# Mutations in an antibody Fv directed at HPr

The target was the bacterial phosphocarrier protein HPr: MKKFEYVIKEPVGIHARPASLLVKEASKFKSNIIIFRDEENANVKRLMSLMALGIKCSETVKFEVEGEDEEIAAEQMEKFCQLNL

The starting Fv, numbered sequentially along each chain, was: VH: QVQLVQSGAEVKKPGASVKVSCKASGYTFTDDGINWVRQAPGQGLEWIGVIDPGEGEIWLDQKFKDRVTITVDKSTSTAYMELSSLRSEDTAVYYCARLEIADPIIDYWGQGTLVTVSS VL: EIVLTQSPATLSLSPGERATLSCRASESLYNGDGNDLNWFQQKPGQPPKLLIHAPLGLASGVPSRFSGSGSGTDFTLTISSLEPEDFAVYFCQQLYSAVITFGGGTKVEIK

Predicted structure:
Amino acid sequence: MKKFEYVIKEPVGIHARPASLLVKEASKFKSNIIIFRDEENANVKRLMSLMALGIKCSETVKFEVEGEDEEIAAEQMEKFCQLNL
Amino acid sequence: QVQLVQSGAEVKKPGASVKVSCKASGYTFTDDGINWVRQAPGQGLEWIGVIDPGEGEIWLDQKFKDRVTITVDKSTSTAYMELSSLRSEDTAVYYCARLEIADPIIDYWGQGTLVTVSS
Amino acid sequence: EIVLTQSPATLSLSPGERATLSCRASESLYNGDGNDLNWFQQKPGQPPKLLIHAPLGLASGVPSRFSGSGSGTDFTLTISSLEPEDFAVYFCQQLYSAVITFGGGTKVEIK
């Protein structure tokens, strides 16, 4: 299992459009990818669950990535956040 | 050729329940959401809820929370919406509609199911 | 809940005229790249048909006389020159949140 944290810089947070982009990126990988907002979590590959978290700008989120491609998945997901969130 | 095919029209008495089916084809059923929307005669569209068939998560409009059950059967690619304790104001055409997750849109609709509640 | 308010309720026009339909959202629908506000057309006895999907623009097979504009809370559907098949009810719809809402609709009818 690989883990990283990220502080959201996207002014509108993770809502429908940013969430759909995140889902598309996560779907490239076989690993299970879970995002945490404090005690709440969502499968990043499931748009409706991700949107329901209501993640806002300036919030810190944690990703947990586990699977056969977890190393590259975690690296690419962190880079994606840095470039788009 | 995404297609959503709904069960036929129903006539019910007040206090009964109705279960409408929506069979999906032309895409991977568990990848996209299924919305339920109704339209009373001469009225606008009223969202009921959505299910993510992959994980079975459900979101409902608050006004339906106590009376609606949404389920899926993955083996037949079929979604179901059951509305209980029917009233005359529940008379409407009930639609299922796909939420495409990757580019979030509601793009394909079933043909609609007329549910008539009369005493 | 995000409330969508459409105006006018009815728009009576002749073929060839320009139709302008308004939709106002109770909160901003801006998603960082565009606005999560869609437009649907519905004819009697038929399910709704997607016309405009922001940010993608016109849905497949939709004539170029249809266009959407606006941002934040104020949105407009324009039909540049009405054709006979365009007399229908038009709904706006938001997908900014998991709880989906529709506007009350605008009926475009023959004058």

All structures and effects on binding described here were estimates from a predictive model, and none was measured.

1. Light-chain Y30F, in CDR-L1, left predicted affinity about the same, and the starting design remained the reference. The mutation removed a hydroxyl and kept the aromatic ring. Neither design could be placed reliably on HPr, so their contacts could not be compared.

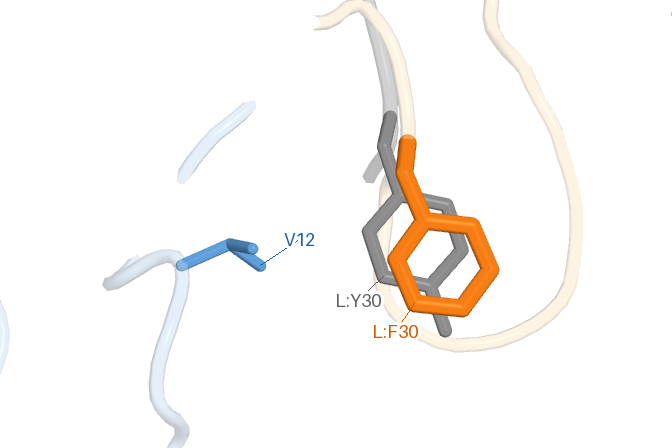
Light-chain Y30F is shown with HPr V12, with the old side chain in gray, the new one in orange and the target in blue. These views use one predicted model apiece and draw its polar contacts as dashes; some don't hold up in repeat predictions, and the text doesn't count them.

2. Heavy-chain P104Q, in CDR-H3, was predicted to bind worse and was dropped. The binding mode was uncertain with either residue, so contacts offered no explanation. Proline restricts the backbone, and a flexible glutamine may have loosened a useful loop conformation.

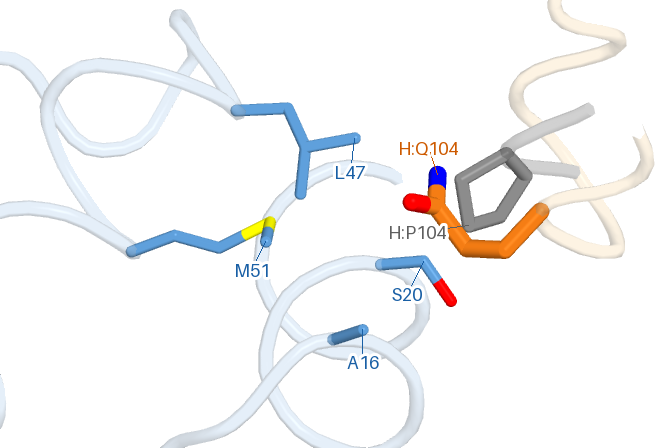
Heavy-chain P104Q is shown with HPr A16, S20, L47 and M51.

3. With light-chain S97R, in CDR-L3, predicted affinity rose, and the variant became the reference. The Fv now took up a well-defined position, in which the arginine hydrogen-bonded to the backbone of HPr A52 and L53 and lay against A52 and G54. Its long side chain probably reached backbone carbonyls that serine could not, outweighing any repulsion from HPr R37 nearby.

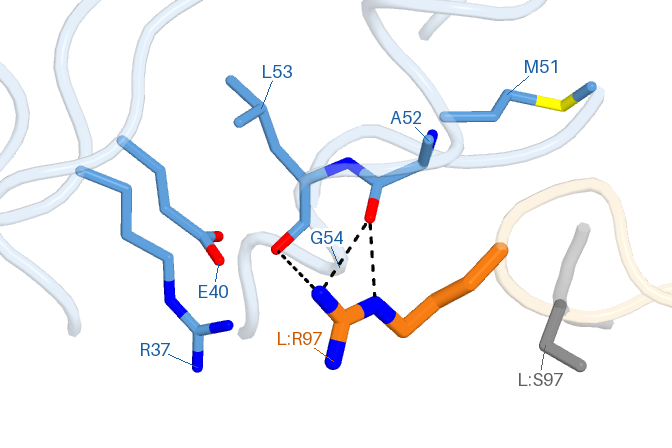
Light-chain S97R is shown with HPr R37, E40 and M51 to G54, with the earlier binder superposed on the new pose.

4. Heavy-chain I101L, in CDR-H3, made little difference to predicted affinity and was not kept. Isoleucine had touched HPr L47 and made a backbone hydrogen bond to S20. Leucine touched L47 and M48 but lacked that bond, and heavy-chain P104 lost contact with HPr A16. The gains and losses between these similarly sized aliphatic residues appeared to cancel.

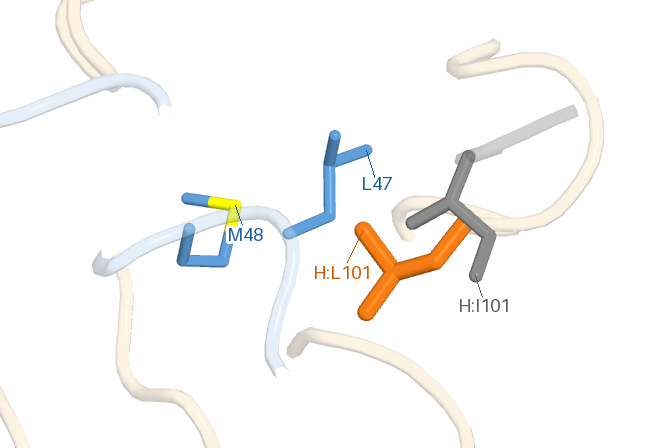
Heavy-chain I101L is shown with HPr L47 and M48.

5. Heavy-chain D52F, in CDR-H2, was expected to be a much stronger binder and became the reference. Aspartate had formed a salt bridge with HPr R46 and touched M48, whereas phenylalanine covered both L47 and M48. A nonpolar ring presumably suited this hydrophobic patch better than a charge did. The interface also shifted: heavy-chain E55 met HPr K45, heavy-chain E57 engaged HPr R46 and the L47 backbone, and light-chain R97 no longer lay near HPr R37. Heavy-chain T30 and L99 gave up contacts with HPr R46 and M48, respectively.

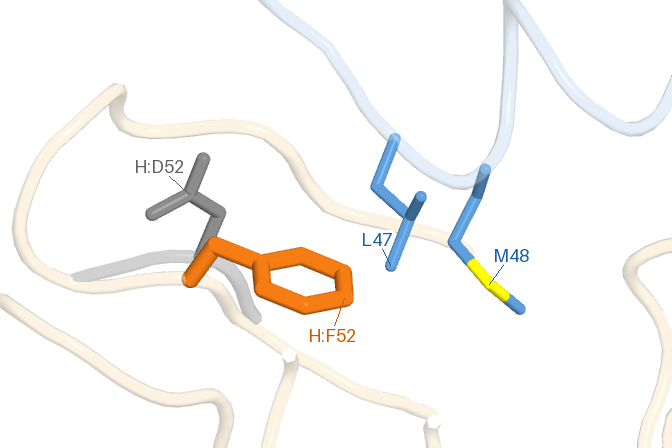
Heavy-chain D52F is shown with HPr L47 and M48, with the earlier binder superposed on the new pose.

6. Heavy-chain I101F raised predicted affinity and was carried forward. Where isoleucine had rested against HPr L47, the ring spread across S20, V23, K24 and L47, and this broader coverage probably accounted for the gain. The backbone hydrogen bond to HPr S20 passed to heavy-chain A102, and heavy-chain D103 gained a main-chain bond with HPr R17. Light-chain L95 and Y96 drew away from HPr M48 and H15, respectively.

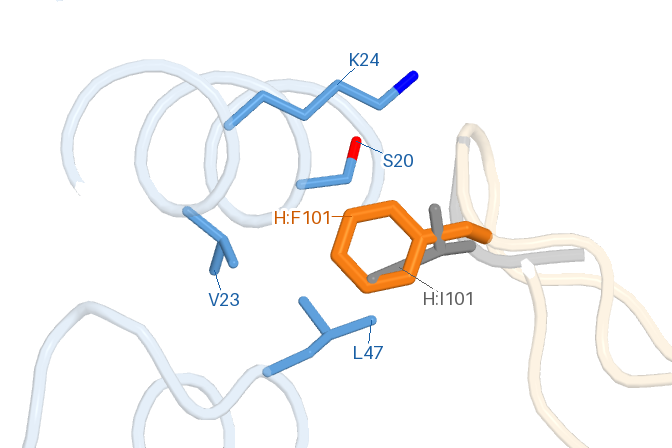
Heavy-chain I101F is shown with HPr S20, V23, K24 and L47.

7. Heavy-chain D103S, in CDR-H3, was predicted to bind about as well as the reference, which was retained. Serine lost the salt bridge to HPr R17 but preserved the hydrogen bond between the two backbones. The charge pair therefore seemed to add little, as is common when water competes for both partners.

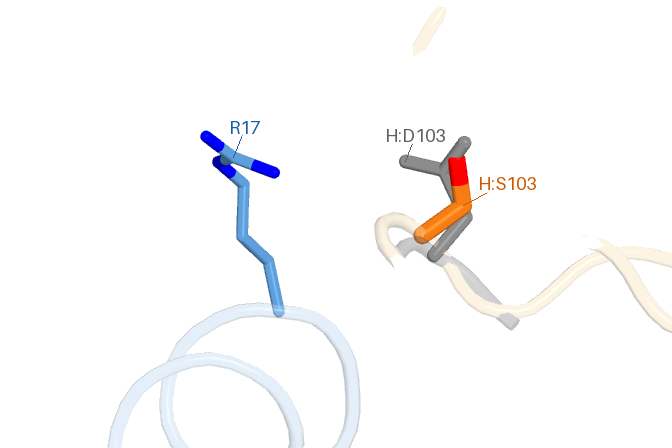
Heavy-chain D103S is shown with HPr R17.

8. For heavy-chain W59H, in CDR-H2, predicted affinity was lower, so tryptophan stayed. The indole had spanned HPr M48, S49 and A52, while the smaller, more polar imidazole reached only M48. New contacts from the heavy-chain F101 backbone to HPr S20 and from light-chain L95 to HPr M51 apparently did not make up for the lost surface.

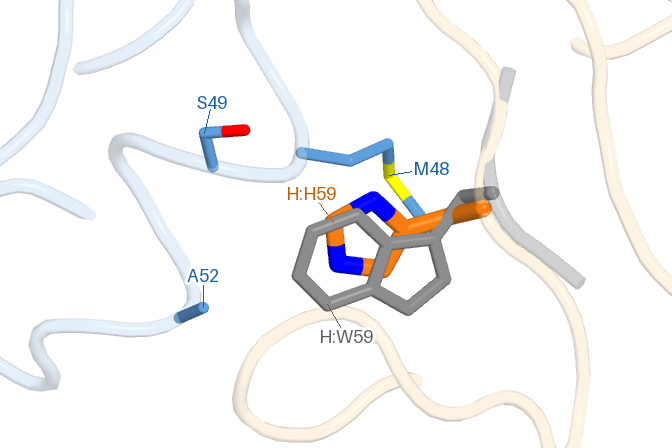
Heavy-chain W59H is shown with HPr M48, S49 and A52.

9. Heavy-chain E57I, in CDR-H2, was predicted to bind far worse and was discarded. Glutamate had lain against HPr R46 and M48, hydrogen-bonding to the backbone of L47, M48 and S49 and to the S49 side chain. With isoleucine, the Fv had no dependable placement. The carboxylate probably anchored the complex by accepting bonds from consecutive backbone amides, which a hydrocarbon side chain cannot do.

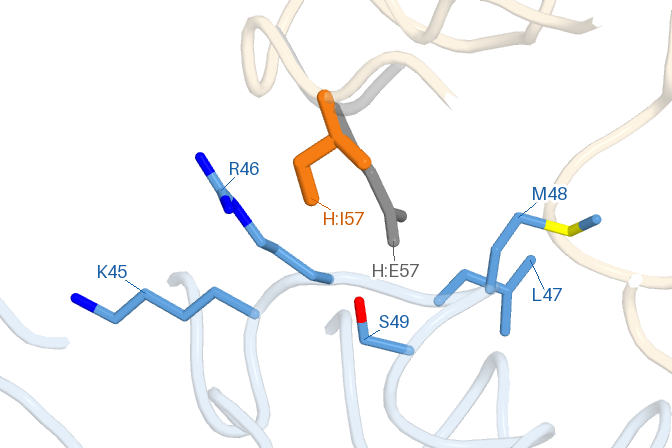
Heavy-chain E57I is shown with HPr K45 to S49, with the variant superposed on the earlier pose.

10. Light-chain L95F, in CDR-L3, left predicted affinity essentially unchanged and was not adopted. Leucine had only grazed HPr H15 and M48, and phenylalanine was similarly marginal beside H15 and A16. The backbone bond to HPr S20 moved from heavy-chain A102 to F101, but the larger ring seemed to find no useful surface.

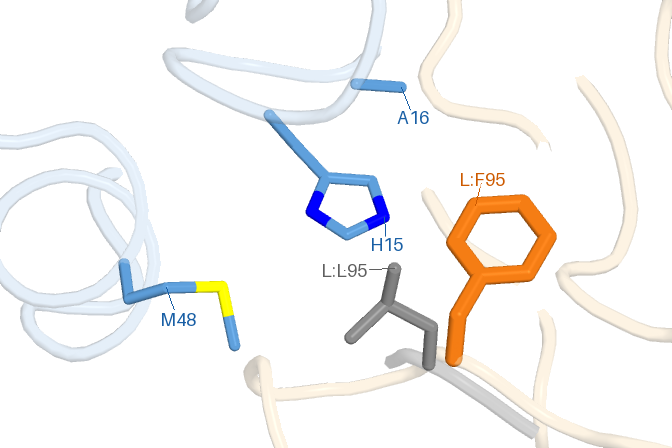
Light-chain L95F is shown with HPr H15, A16 and M48.

11. Heavy-chain F101H was expected to be a weaker binder, and the reference stood. Histidine kept the contacts with HPr S20, V23 and L47 but lost the one with K24. Aromatic character alone was apparently insufficient, since a smaller, polar ring would match the valine and leucine less well.

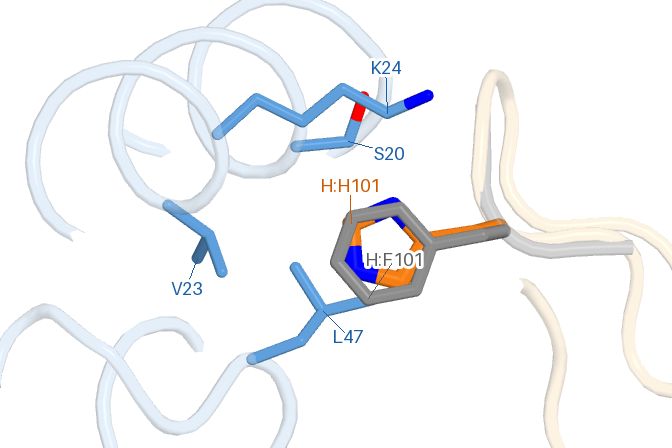
Heavy-chain F101H is shown with HPr S20, V23, K24 and L47.

12. With heavy-chain F52P, predicted affinity fell sharply, and phenylalanine was retained. Proline touched HPr M48 but no longer L47. Heavy-chain E55 lost its packing and salt bridge with HPr R46, and heavy-chain D103 its backbone bond with HPr R17. Light-chain R97 gained a salt bridge to HPr E40, and heavy-chain F101 a backbone bond to HPr S20. Proline probably both uncovered part of the hydrophobic patch and distorted CDR-H2.

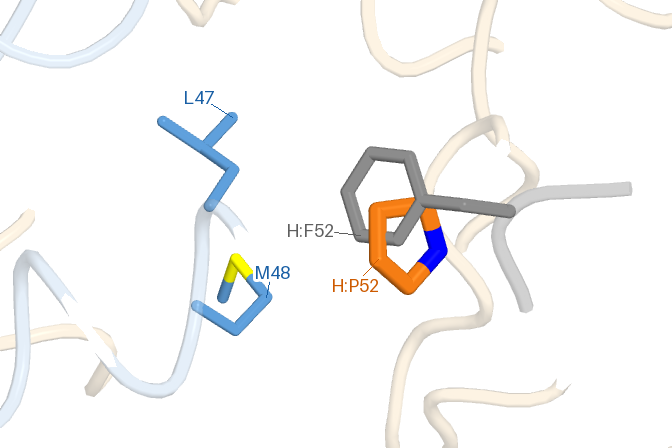
Heavy-chain F52P is shown with HPr L47 and M48.

13. Light-chain D33S, in CDR-L1, had much the same predicted affinity as the reference and was set aside. Aspartate had just brushed HPr V12, and serine lay equally loosely beside P11 and V12. The negative charge seemed unimportant at this edge of the interface.

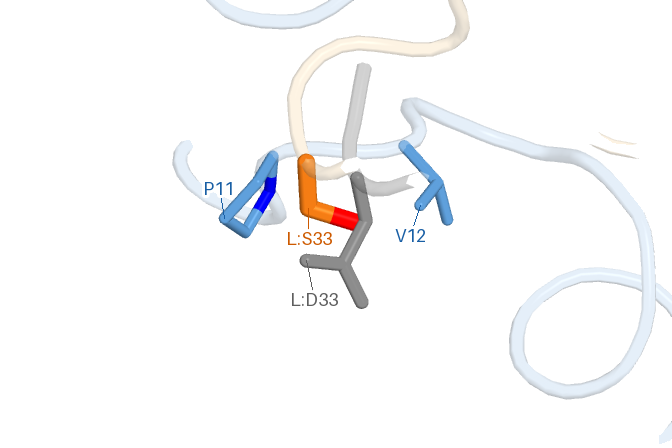
Light-chain D33S is shown with HPr P11 and V12.

14. Light-chain Y96Q, in CDR-L3, was predicted to bind better and became the reference. Tyrosine had made glancing contact with HPr H15 and K56, and glutamine only skimmed H15, so local contacts did not explain the gain. The effect may have been indirect: heavy-chain framework residue W47 now met HPr M48, and the backbone bond to HPr S20 shifted from heavy-chain A102 to F101.

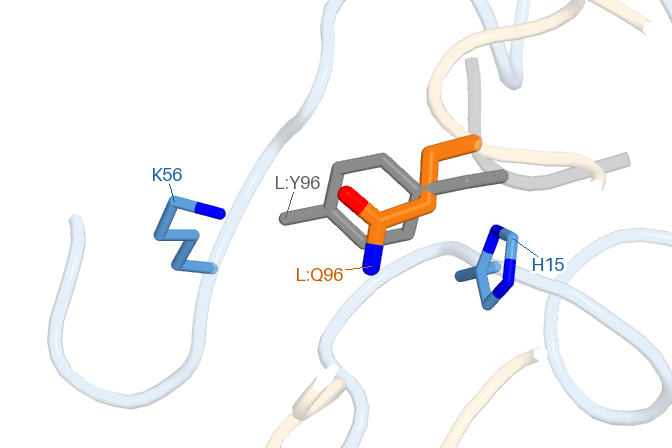
Light-chain Y96Q is shown with HPr H15 and K56.

15. Heavy-chain F101R gave a far lower predicted affinity and was rejected. Phenylalanine had fitted closely against HPr S20, V23, K24 and L47, whereas arginine hardly reached S20, V23 and L47 and lacked the backbone bond. Heavy-chain W47 and E55 also disengaged from HPr M48 and R46, respectively. A positive charge was probably ill suited to a largely nonpolar site bordered by lysine.

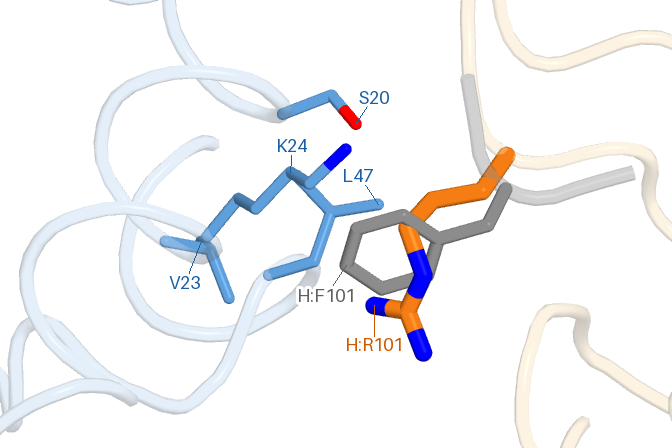
Heavy-chain F101R is shown with HPr S20, V23, K24 and L47.

16. Heavy-chain F101I, which restored the starting residue, was predicted to bind worse and was not kept. Isoleucine preserved the backbone bond to HPr S20 and the L47 contact, but no longer covered S20, V23 or K24. Light-chain R97 also lost touch with HPr G54. The result again suggested that this site rewarded breadth as well as hydrophobicity.

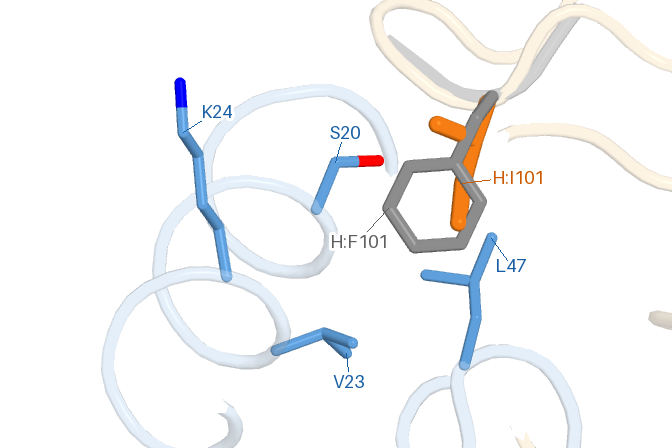
Heavy-chain F101I is shown with HPr S20, V23, K24 and L47.

17. Heavy-chain E57W was expected to be a much weaker binder, and glutamate remained. Tryptophan leaned on HPr K45 and R46 but made none of the hydrogen bonds to L47, M48 and S49. Heavy-chain W47 parted from HPr M48, and heavy-chain E55 from HPr R46. As with isoleucine, nonpolar bulk seemed unable to replace a hydrogen-bond acceptor.

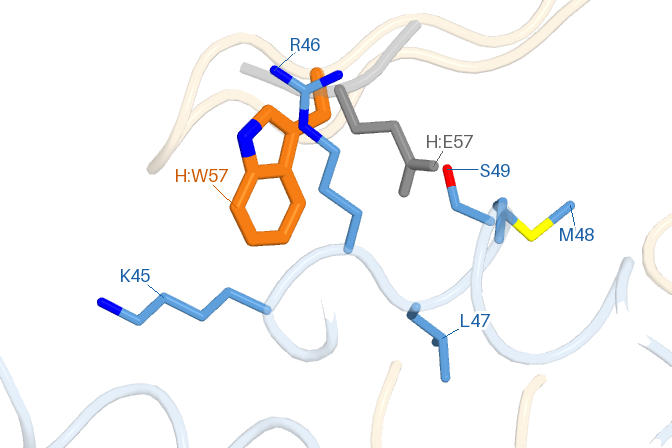
Heavy-chain E57W is shown with HPr K45 to S49.

The best design overall was variant 14, which combined heavy-chain D52F and I101F with light-chain S97R and Y96Q. Its interface was modelled with confidence, and it was predicted to bind far better than the starting Fv. Its sequence was: VH: QVQLVQSGAEVKKPGASVKVSCKASGYTFTDDGINWVRQAPGQGLEWIGVIFPGEGEIWLDQKFKDRVTITVDKSTSTAYMELSSLRSEDTAVYYCARLEFADPIIDYWGQGTLVTVSS VL: EIVLTQSPATLSLSPGERATLSCRASESLYNGDGNDLNWFQQKPGQPPKLLIHAPLGLASGVPSRFSGSGSGTDFTLTISSLEPEDFAVYFCQQLQRAVITFGGGTKVEIK

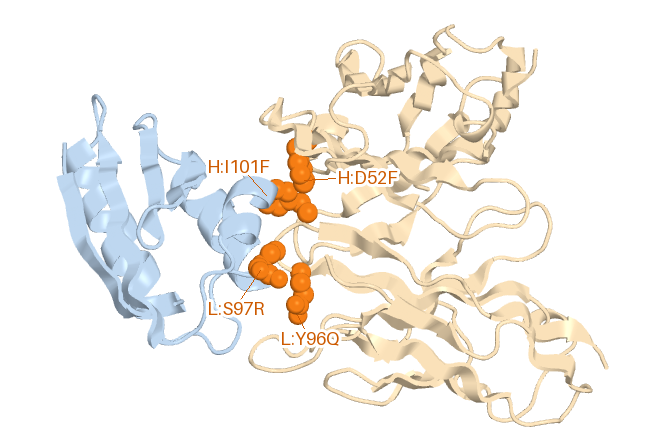
The final complex is shown with HPr in pale blue, the Fv in pale orange and the mutated side chains as orange spheres.

Taken together, the predictions favored a binder that enclosed HPr L47 and M48 in nonpolar side chains while hydrogen-bonding to the adjoining backbone. Heavy-chain CDR-H2 carried much of this interface, with large hydrophobic rings preferred at positions 52 and 59 and glutamate at 57. In CDR-H3, the preference was for phenylalanine at heavy-chain 101, bridging HPr L47 and the helical residues S20, V23 and K24, and for proline over glutamine at 104. On the light chain, the predictions favored arginine at 97, beside HPr A52 and G54, and, for less clear reasons, glutamine at 96.

The changes to avoid, judged by predicted affinity, were hydrophobic replacements for heavy-chain E57, aspartate or proline at 52, histidine at 59, and smaller or charged residues at 101. The mutations tried at heavy-chain 103 and light-chain 30, 33 and 95 were predicted to matter little.